Engineer: The target is a 2'-5' RNA ligase family protein from Dyella.

Target sequence: MSSPILAQSLTLLALMLPDADHVIGDLRDQYDPSAKRELGAHITIRFDWLSANRITATDHDYIASICASTPTIVVTLARVAEFPRVVYLEPEPAAPIEALAKRIAERYPARADDHPFKPHVTVGRKLPAEDVKRIRNLASTRLVQQGNVTTSCNELTLLMSRNGKWVRQRDYPFGAYYQRELLAHDKTQP

Starting minibinder sequence: MLDEKEVANMTLPQIADKLAKFGDDFDKAKQAKKKIKKMKKNAGKKNKDLKKKLKEFLLLIHLMFF

Modelled complex:
């Protein structure tokens, strides 16, 4: 995607999880400021990767190569957690998500790597303290009633903040999806 | 806006209230994160309770902004 004028804009690399919005989307609309900026349910892999006007073709190729060597990430959303003023879902297994984030951070360091990276899907944040338990219980009840959300992430998505909205710019396919397609067409002898 | 002496004496609910007032000011959130990481590194083993608290503060910033 090209634009006649690229400004400094925040960027986000994320796993988009539209299936989660079938369960928690109305809660997110009320309780997650990111939903007001048109960001669907997601797991952040890297916030503020590069300013939009500083991303080069080489940067895109590097992210694409990481993703091409990453198998499809399958996550299950079965657990709701809380922390002060926050309610979130814990995706499982976490290890493939953490590995992807680590590979990106190694090439594009976010200073000091000793802070936690915790994969999460926000239901609400900056909540009034008195609302946290109620909102956690609402989300938990929905998972009980509708079942756990299991979804396949076939790509990493680049989004850019423009005019206060998150706009999808590019998808980077994961390699396990391509590898399954290639193996299905392999004509060579076993 | 965050002072190291103030942070060292805050509880988790107190810092959650301050962080929520940042709104979507991600520069303030990054500055707070950097300061708390430095404090955690400097706390060492002899101040285990402070180190544990600062680790919780970093998790809060992560969940609240990132």

Analyst: Every structure and binding outcome discussed here is a computational prediction rather than a measurement.

Engineer: What does F26Y do, in the binder's third helix?

Analyst: Predicted affinity rises, and this variant becomes the reference. Tyrosine keeps phenylalanine's ring and rests against the same target residues, Leu10 and Phe47. Elsewhere, binder Lys37 loses a hydrogen bond to the backbone of target Ala112. These contacts don't explain the gain.

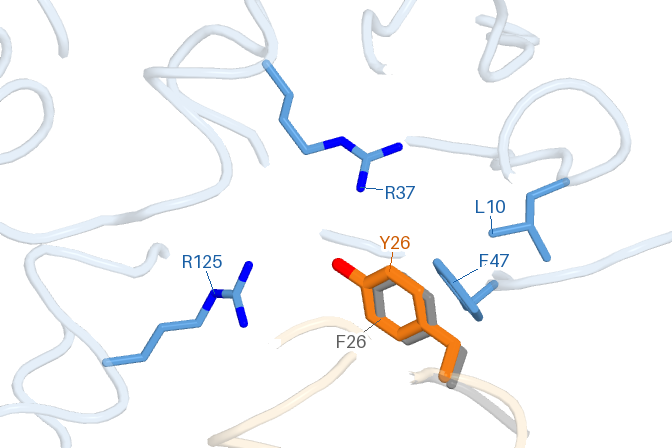
F26Y near target Leu10, Arg37, Phe47 and Arg125, with the old side chain gray, the new one orange and target residues blue. Dashes in these pictures mark polar contacts in a single prediction; the text goes by what most predictions agree on, which may be fewer bonds.

Engineer: With Tyr26 in place, what about E56D in helix 4?

Analyst: Predicted affinity is about the same, so the reference stands. Binder Glu56 only grazes target Phe83, while the shorter aspartate, with the same charge, settles against it to no evident benefit.

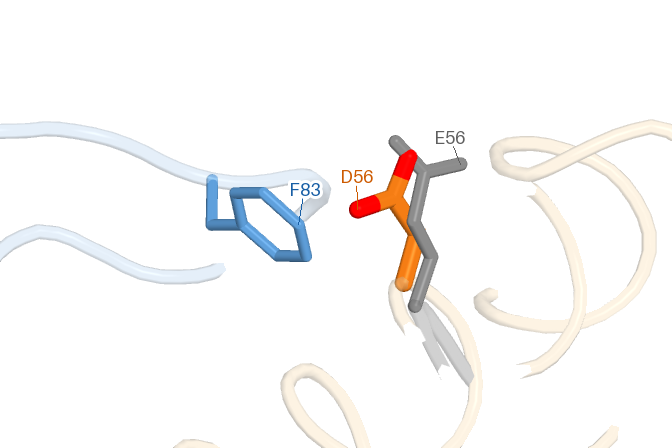
E56D beside target Phe83.

Engineer: And its neighbor, K55H?

Analyst: It comes out level in the prediction and is not kept. Binder Lys55 has no lasting contact with the target. Histidine meets target Pro116, but that contact appears to add little.

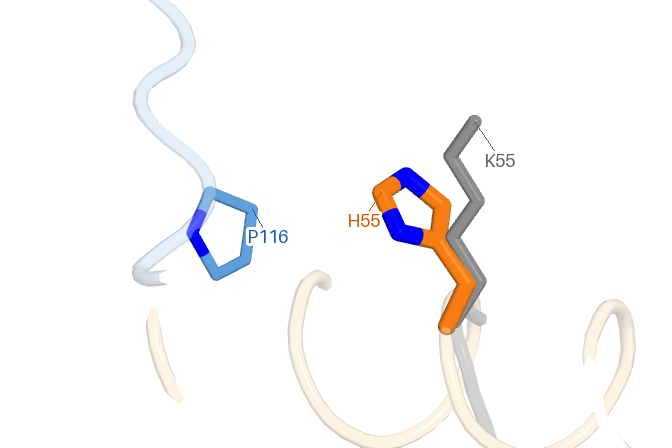
K55H beside target Pro116.

Engineer: How does A20V fare, in helix 2?

Analyst: It comes out ahead in the prediction, so the reference now carries F26Y/A20V. Like alanine, valine lies against target Arg85 and Lys126, although binder Ala16 loses its contact with that arginine. Both target side chains have hydrocarbon stems beneath their charged tips, and valine's two extra methyl groups may cover them more fully.

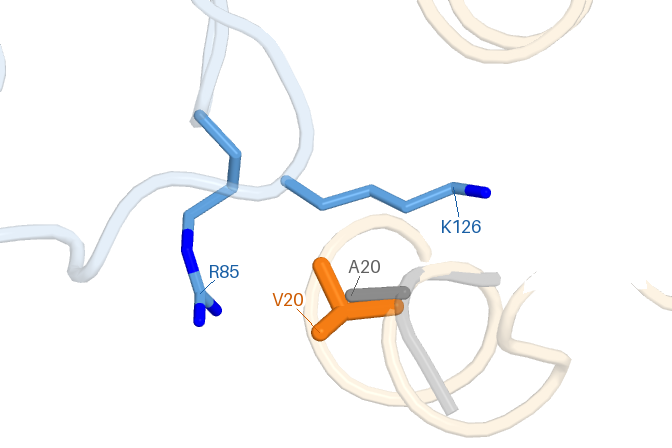
A20V with target Arg85 and Lys126.

Engineer: What does K55H do on this new reference?

Analyst: Predicted affinity again holds steady, and Lys55 stays. Histidine picks up target Pro116 where lysine has no stable partner, and binder Asp24 gains a salt bridge to target Arg37. Extra contacts alone need not improve a design.

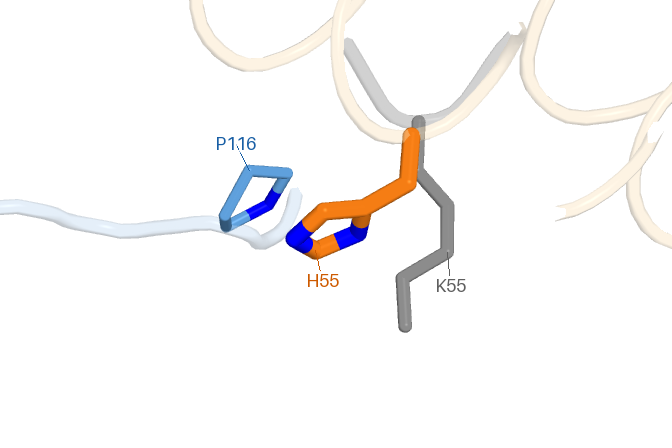
K55H on the Val20 background, with target Pro116.

Engineer: What about L12K, in helix 2?

Analyst: Predicted affinity falls, so the binder keeps Leu12. Both side chains touch target Phe83 and Pro84. That patch is nonpolar, and it probably suits a branched hydrocarbon better than a flexible chain with a charged end.

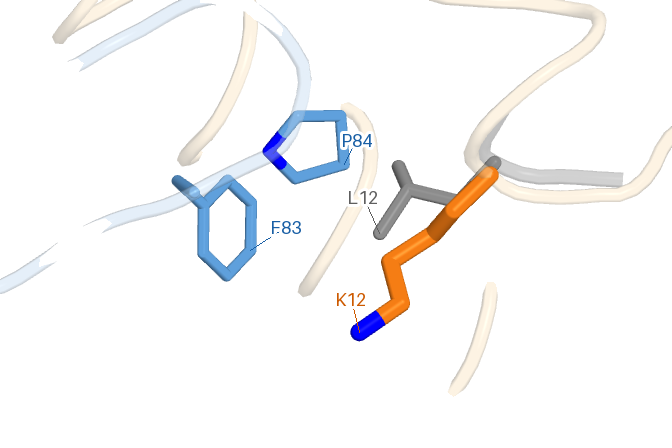
L12K with target Phe83 and Pro84.

Engineer: And E56D, now that Val20 is present?

Analyst: The prediction puts it roughly even with the reference, which keeps Glu56. This time both acids merely brush target Phe83. Binder Lys34 no longer sits near the like charge of target Arg111, but that brings no clear advantage.

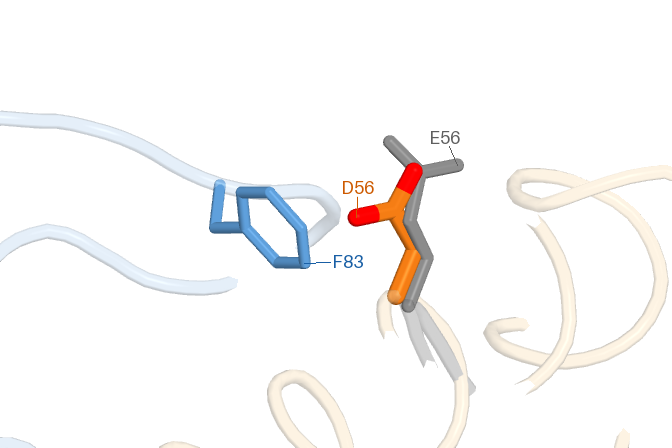
E56D on the Val20 background, with target Phe83.

Engineer: What happens with L12F?

Analyst: Predicted affinity falls sharply, and the mutation is dropped. Phenylalanine contacts target Phe83 and Pro84 just as leucine does, so the partners alone don't explain the loss. Taken with L12K, it suggests that this site needs leucine's size and shape as well as its nonpolar character.

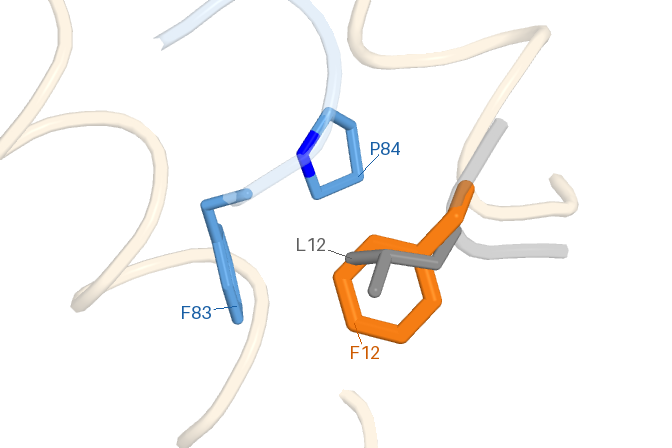
L12F with target Phe83 and Pro84.

Engineer: How does V20S compare?

Analyst: It comes out behind in the prediction, so Val20 stays. Serine still touches target Lys126 but trades packing on target Arg85 for a hydrogen bond. Binder Asp24 also gains a salt bridge to target Arg125, and binder Leu58 a contact with target His115. These additions apparently cannot replace valine's nonpolar surface.

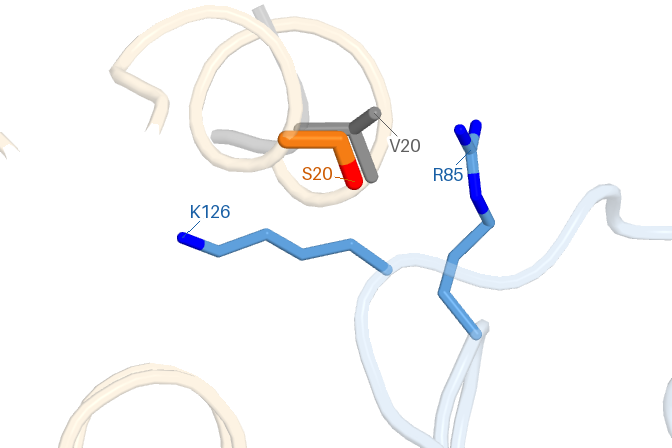
V20S with target Arg85 and Lys126.

Engineer: And L59K, in helix 4?

Analyst: There is little change in predicted affinity, and the reference retains Leu59. Lysine preserves leucine's contacts with target Phe83 and Lys118, while placing a positive charge near the latter's. Its hydrocarbon stem may stand in for leucine well enough here.

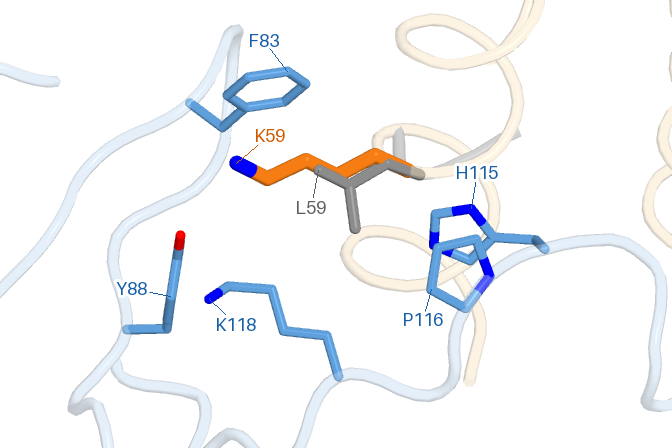
L59K among target Phe83, Tyr88, His115, Pro116 and Lys118.

Engineer: What does V20Y do?

Analyst: This variant comes out far behind in the prediction and is set aside. Valine touches both target Arg85 and Lys126, whereas tyrosine keeps only the lysine. The ring is probably too large to sit where valine does.

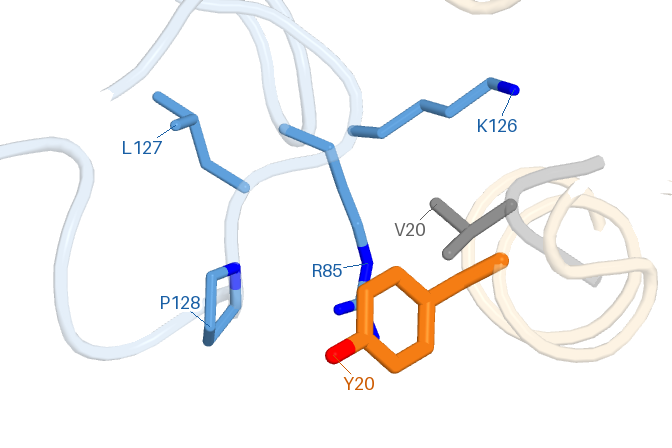
V20Y near target Arg85, Lys126, Leu127 and Pro128.

Engineer: Back in helix 3, what about Y26K?

Analyst: Predicted affinity falls, so Tyr26 remains. In the current reference it lies against target Leu10, Phe47 and Asp48. Lysine retains only Phe47 and forms no salt bridge with Asp48, despite the opposite charge. A broad aromatic ring seems to cover this patch better than a narrow chain.

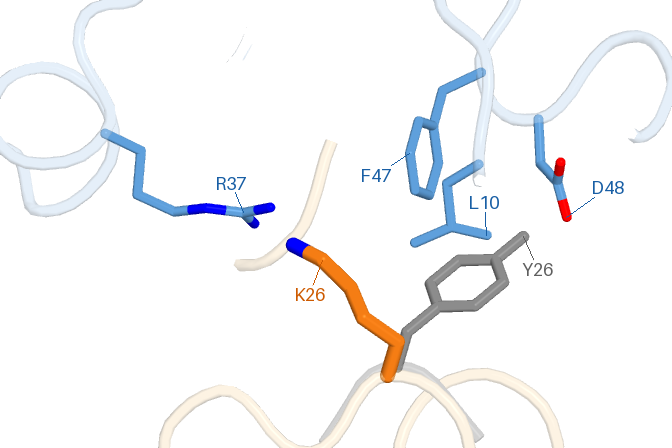
Y26K near target Leu10, Arg37, Phe47 and Asp48.

Engineer: How does L60W fare, in helix 4?

Analyst: Predicted affinity falls steeply, and Leu60 stays. Tryptophan keeps leucine's contacts with target Phe83 and Pro84 and adds a hydrogen bond to the proline's backbone. Target Arg125 gains a salt bridge from binder Asp24 and packing from binder Met64, but binder Leu63 loses target Val86. The bulky ring may shift how the helix sits, at a cost that outweighs the new contacts.

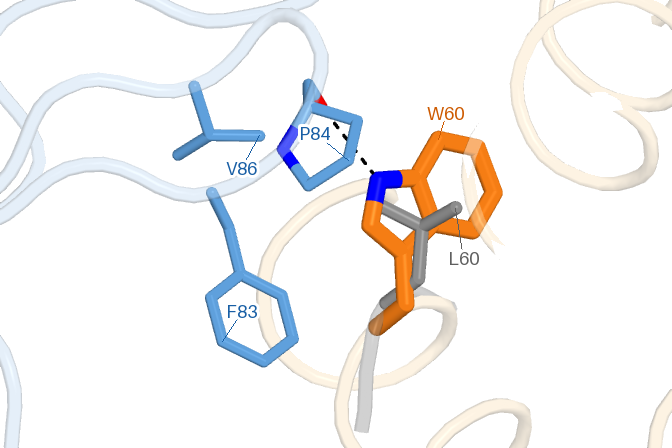
L60W with target Phe83, Pro84 and Val86.

Engineer: And L63Q, a turn farther along?

Analyst: It comes out well behind in the prediction, a large loss, and is not kept. Binder Leu63 nestles among target Phe83, Val86, Tyr88 and His120, and glutamine loses Val86. Binder Leu59 also parts from target Lys118, binder Leu60 parts from target Pro84, and binder His62 loses its hydrogen bond to the Lys118 backbone. New contacts from binder Ala16 to target Pro84 and binder Lys37 to target Asp113 don't compensate. A polar amide in this largely nonpolar pocket plausibly unsettles the surrounding helix.

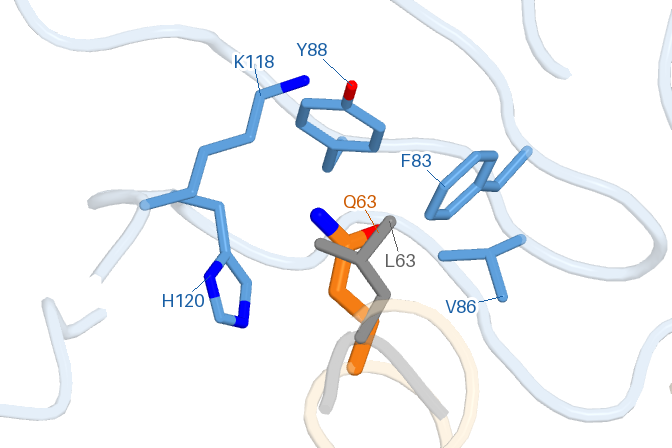
L63Q among target Phe83, Val86, Tyr88, Lys118 and His120.

Engineer: What happens with L60K?

Analyst: Predicted affinity falls a long way, leaving the reference unchanged. Binder Leu60 rests on target Phe83 and Pro84, but the lysine variant cannot be placed reliably, so its contacts are unknown. A charge may be poorly tolerated against that nonpolar patch.

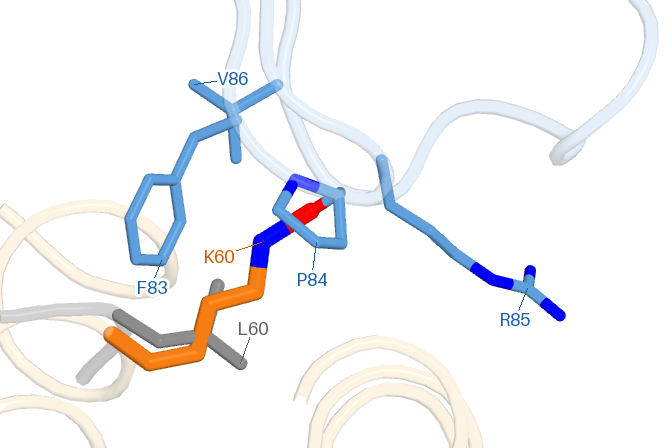
L60K with target Phe83, Pro84, Arg85 and Val86.

Engineer: What about V20E?

Analyst: The prediction puts it far behind, so the binder keeps Val20. Glutamate still touches target Arg85 but loses target Lys126, and it forms a salt bridge with neither. Binder Met64 also loses its contact with that arginine. Together with alanine, serine and tyrosine, this points to a site that rewards compact nonpolar packing, even beside positive charges.

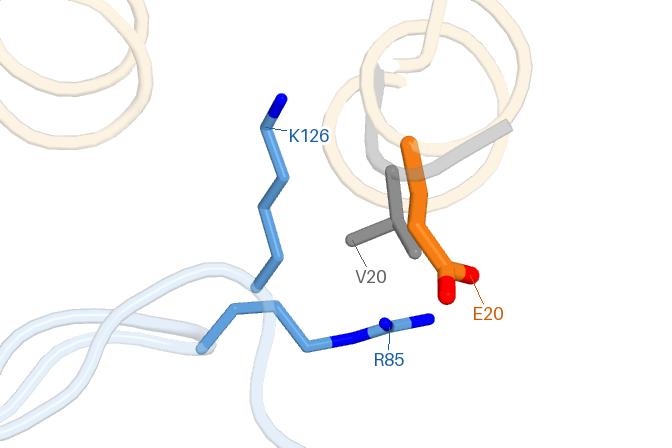
V20E with target Arg85 and Lys126.

Engineer: And K40Q, in helix 3?

Analyst: Predicted affinity hardly moves, and Lys40 stays. It forms a salt bridge with target Asp114 in the starting design, but has no persistent target contact in the reference. Glutamine has none either, which probably accounts for the tie.

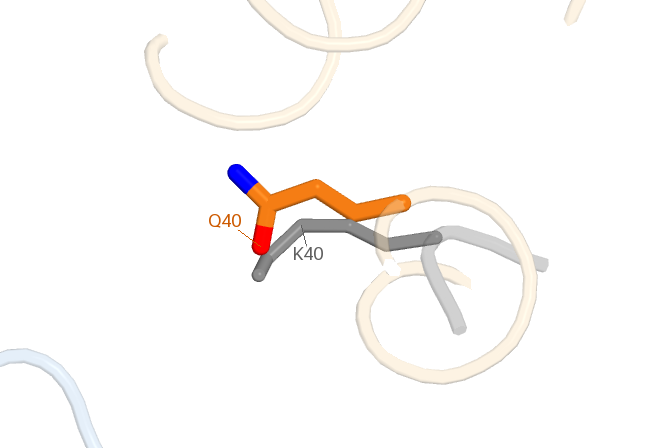
K40Q, with no target residue close enough to be drawn.

Engineer: Which design is best overall?

Analyst: The F26Y/A20V variant, which comes out ahead of the starting design in the prediction and has a confidently modelled interface.

Final sequence: MLDEKEVANMTLPQIADKLVKFGDDYDKAKQAKKKIKKMKKNAGKKNKDLKKKLKEFLLLIHLMFF

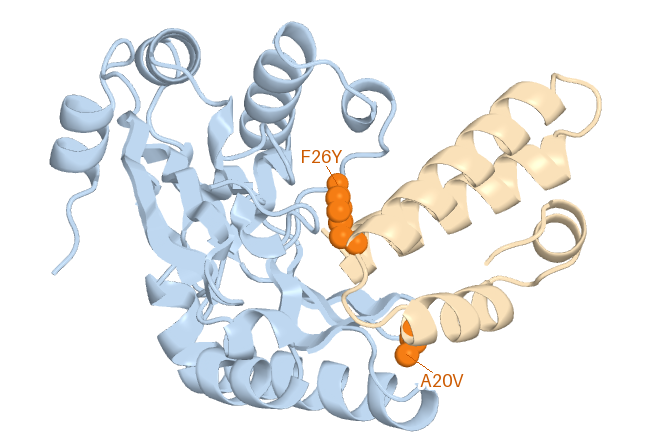
The whole final complex, with the target pale blue, the binder pale orange and the side chains from F26Y/A20V as orange spheres.

Engineer: What does this target want from a binder?

Analyst: The predictions favor nonpolar side chains of closely matched size. Binder Leu12 and Leu60 cover target Phe83 and Pro84, while binder Leu63 fills the pocket of target Phe83, Val86, Tyr88 and His120. Binder position 20 does best with valine against target Arg85 and Lys126, and position 26 with an aromatic ring, preferably tyrosine, against target Leu10 and Phe47.

Around these, the modelled interface has salt bridges from binder Asp17, Asp24 and Lys30 to target Arg85, Lys126 and Asp48, respectively, and hydrogen bonds from binder Gly23, His62, Met64 and Phe66. No variant tests how much those residues contribute. The mutations at binder positions 40, 55, 56 and 59 make little difference.

The predictions disfavor aromatic bulk at binder positions 12, 20 and 60, lysine at 12, 26 and 60, serine or glutamate at 20, and glutamine at 63. At these sites they favor a snug nonpolar fit over an added charge or hydrogen bond that compromises it.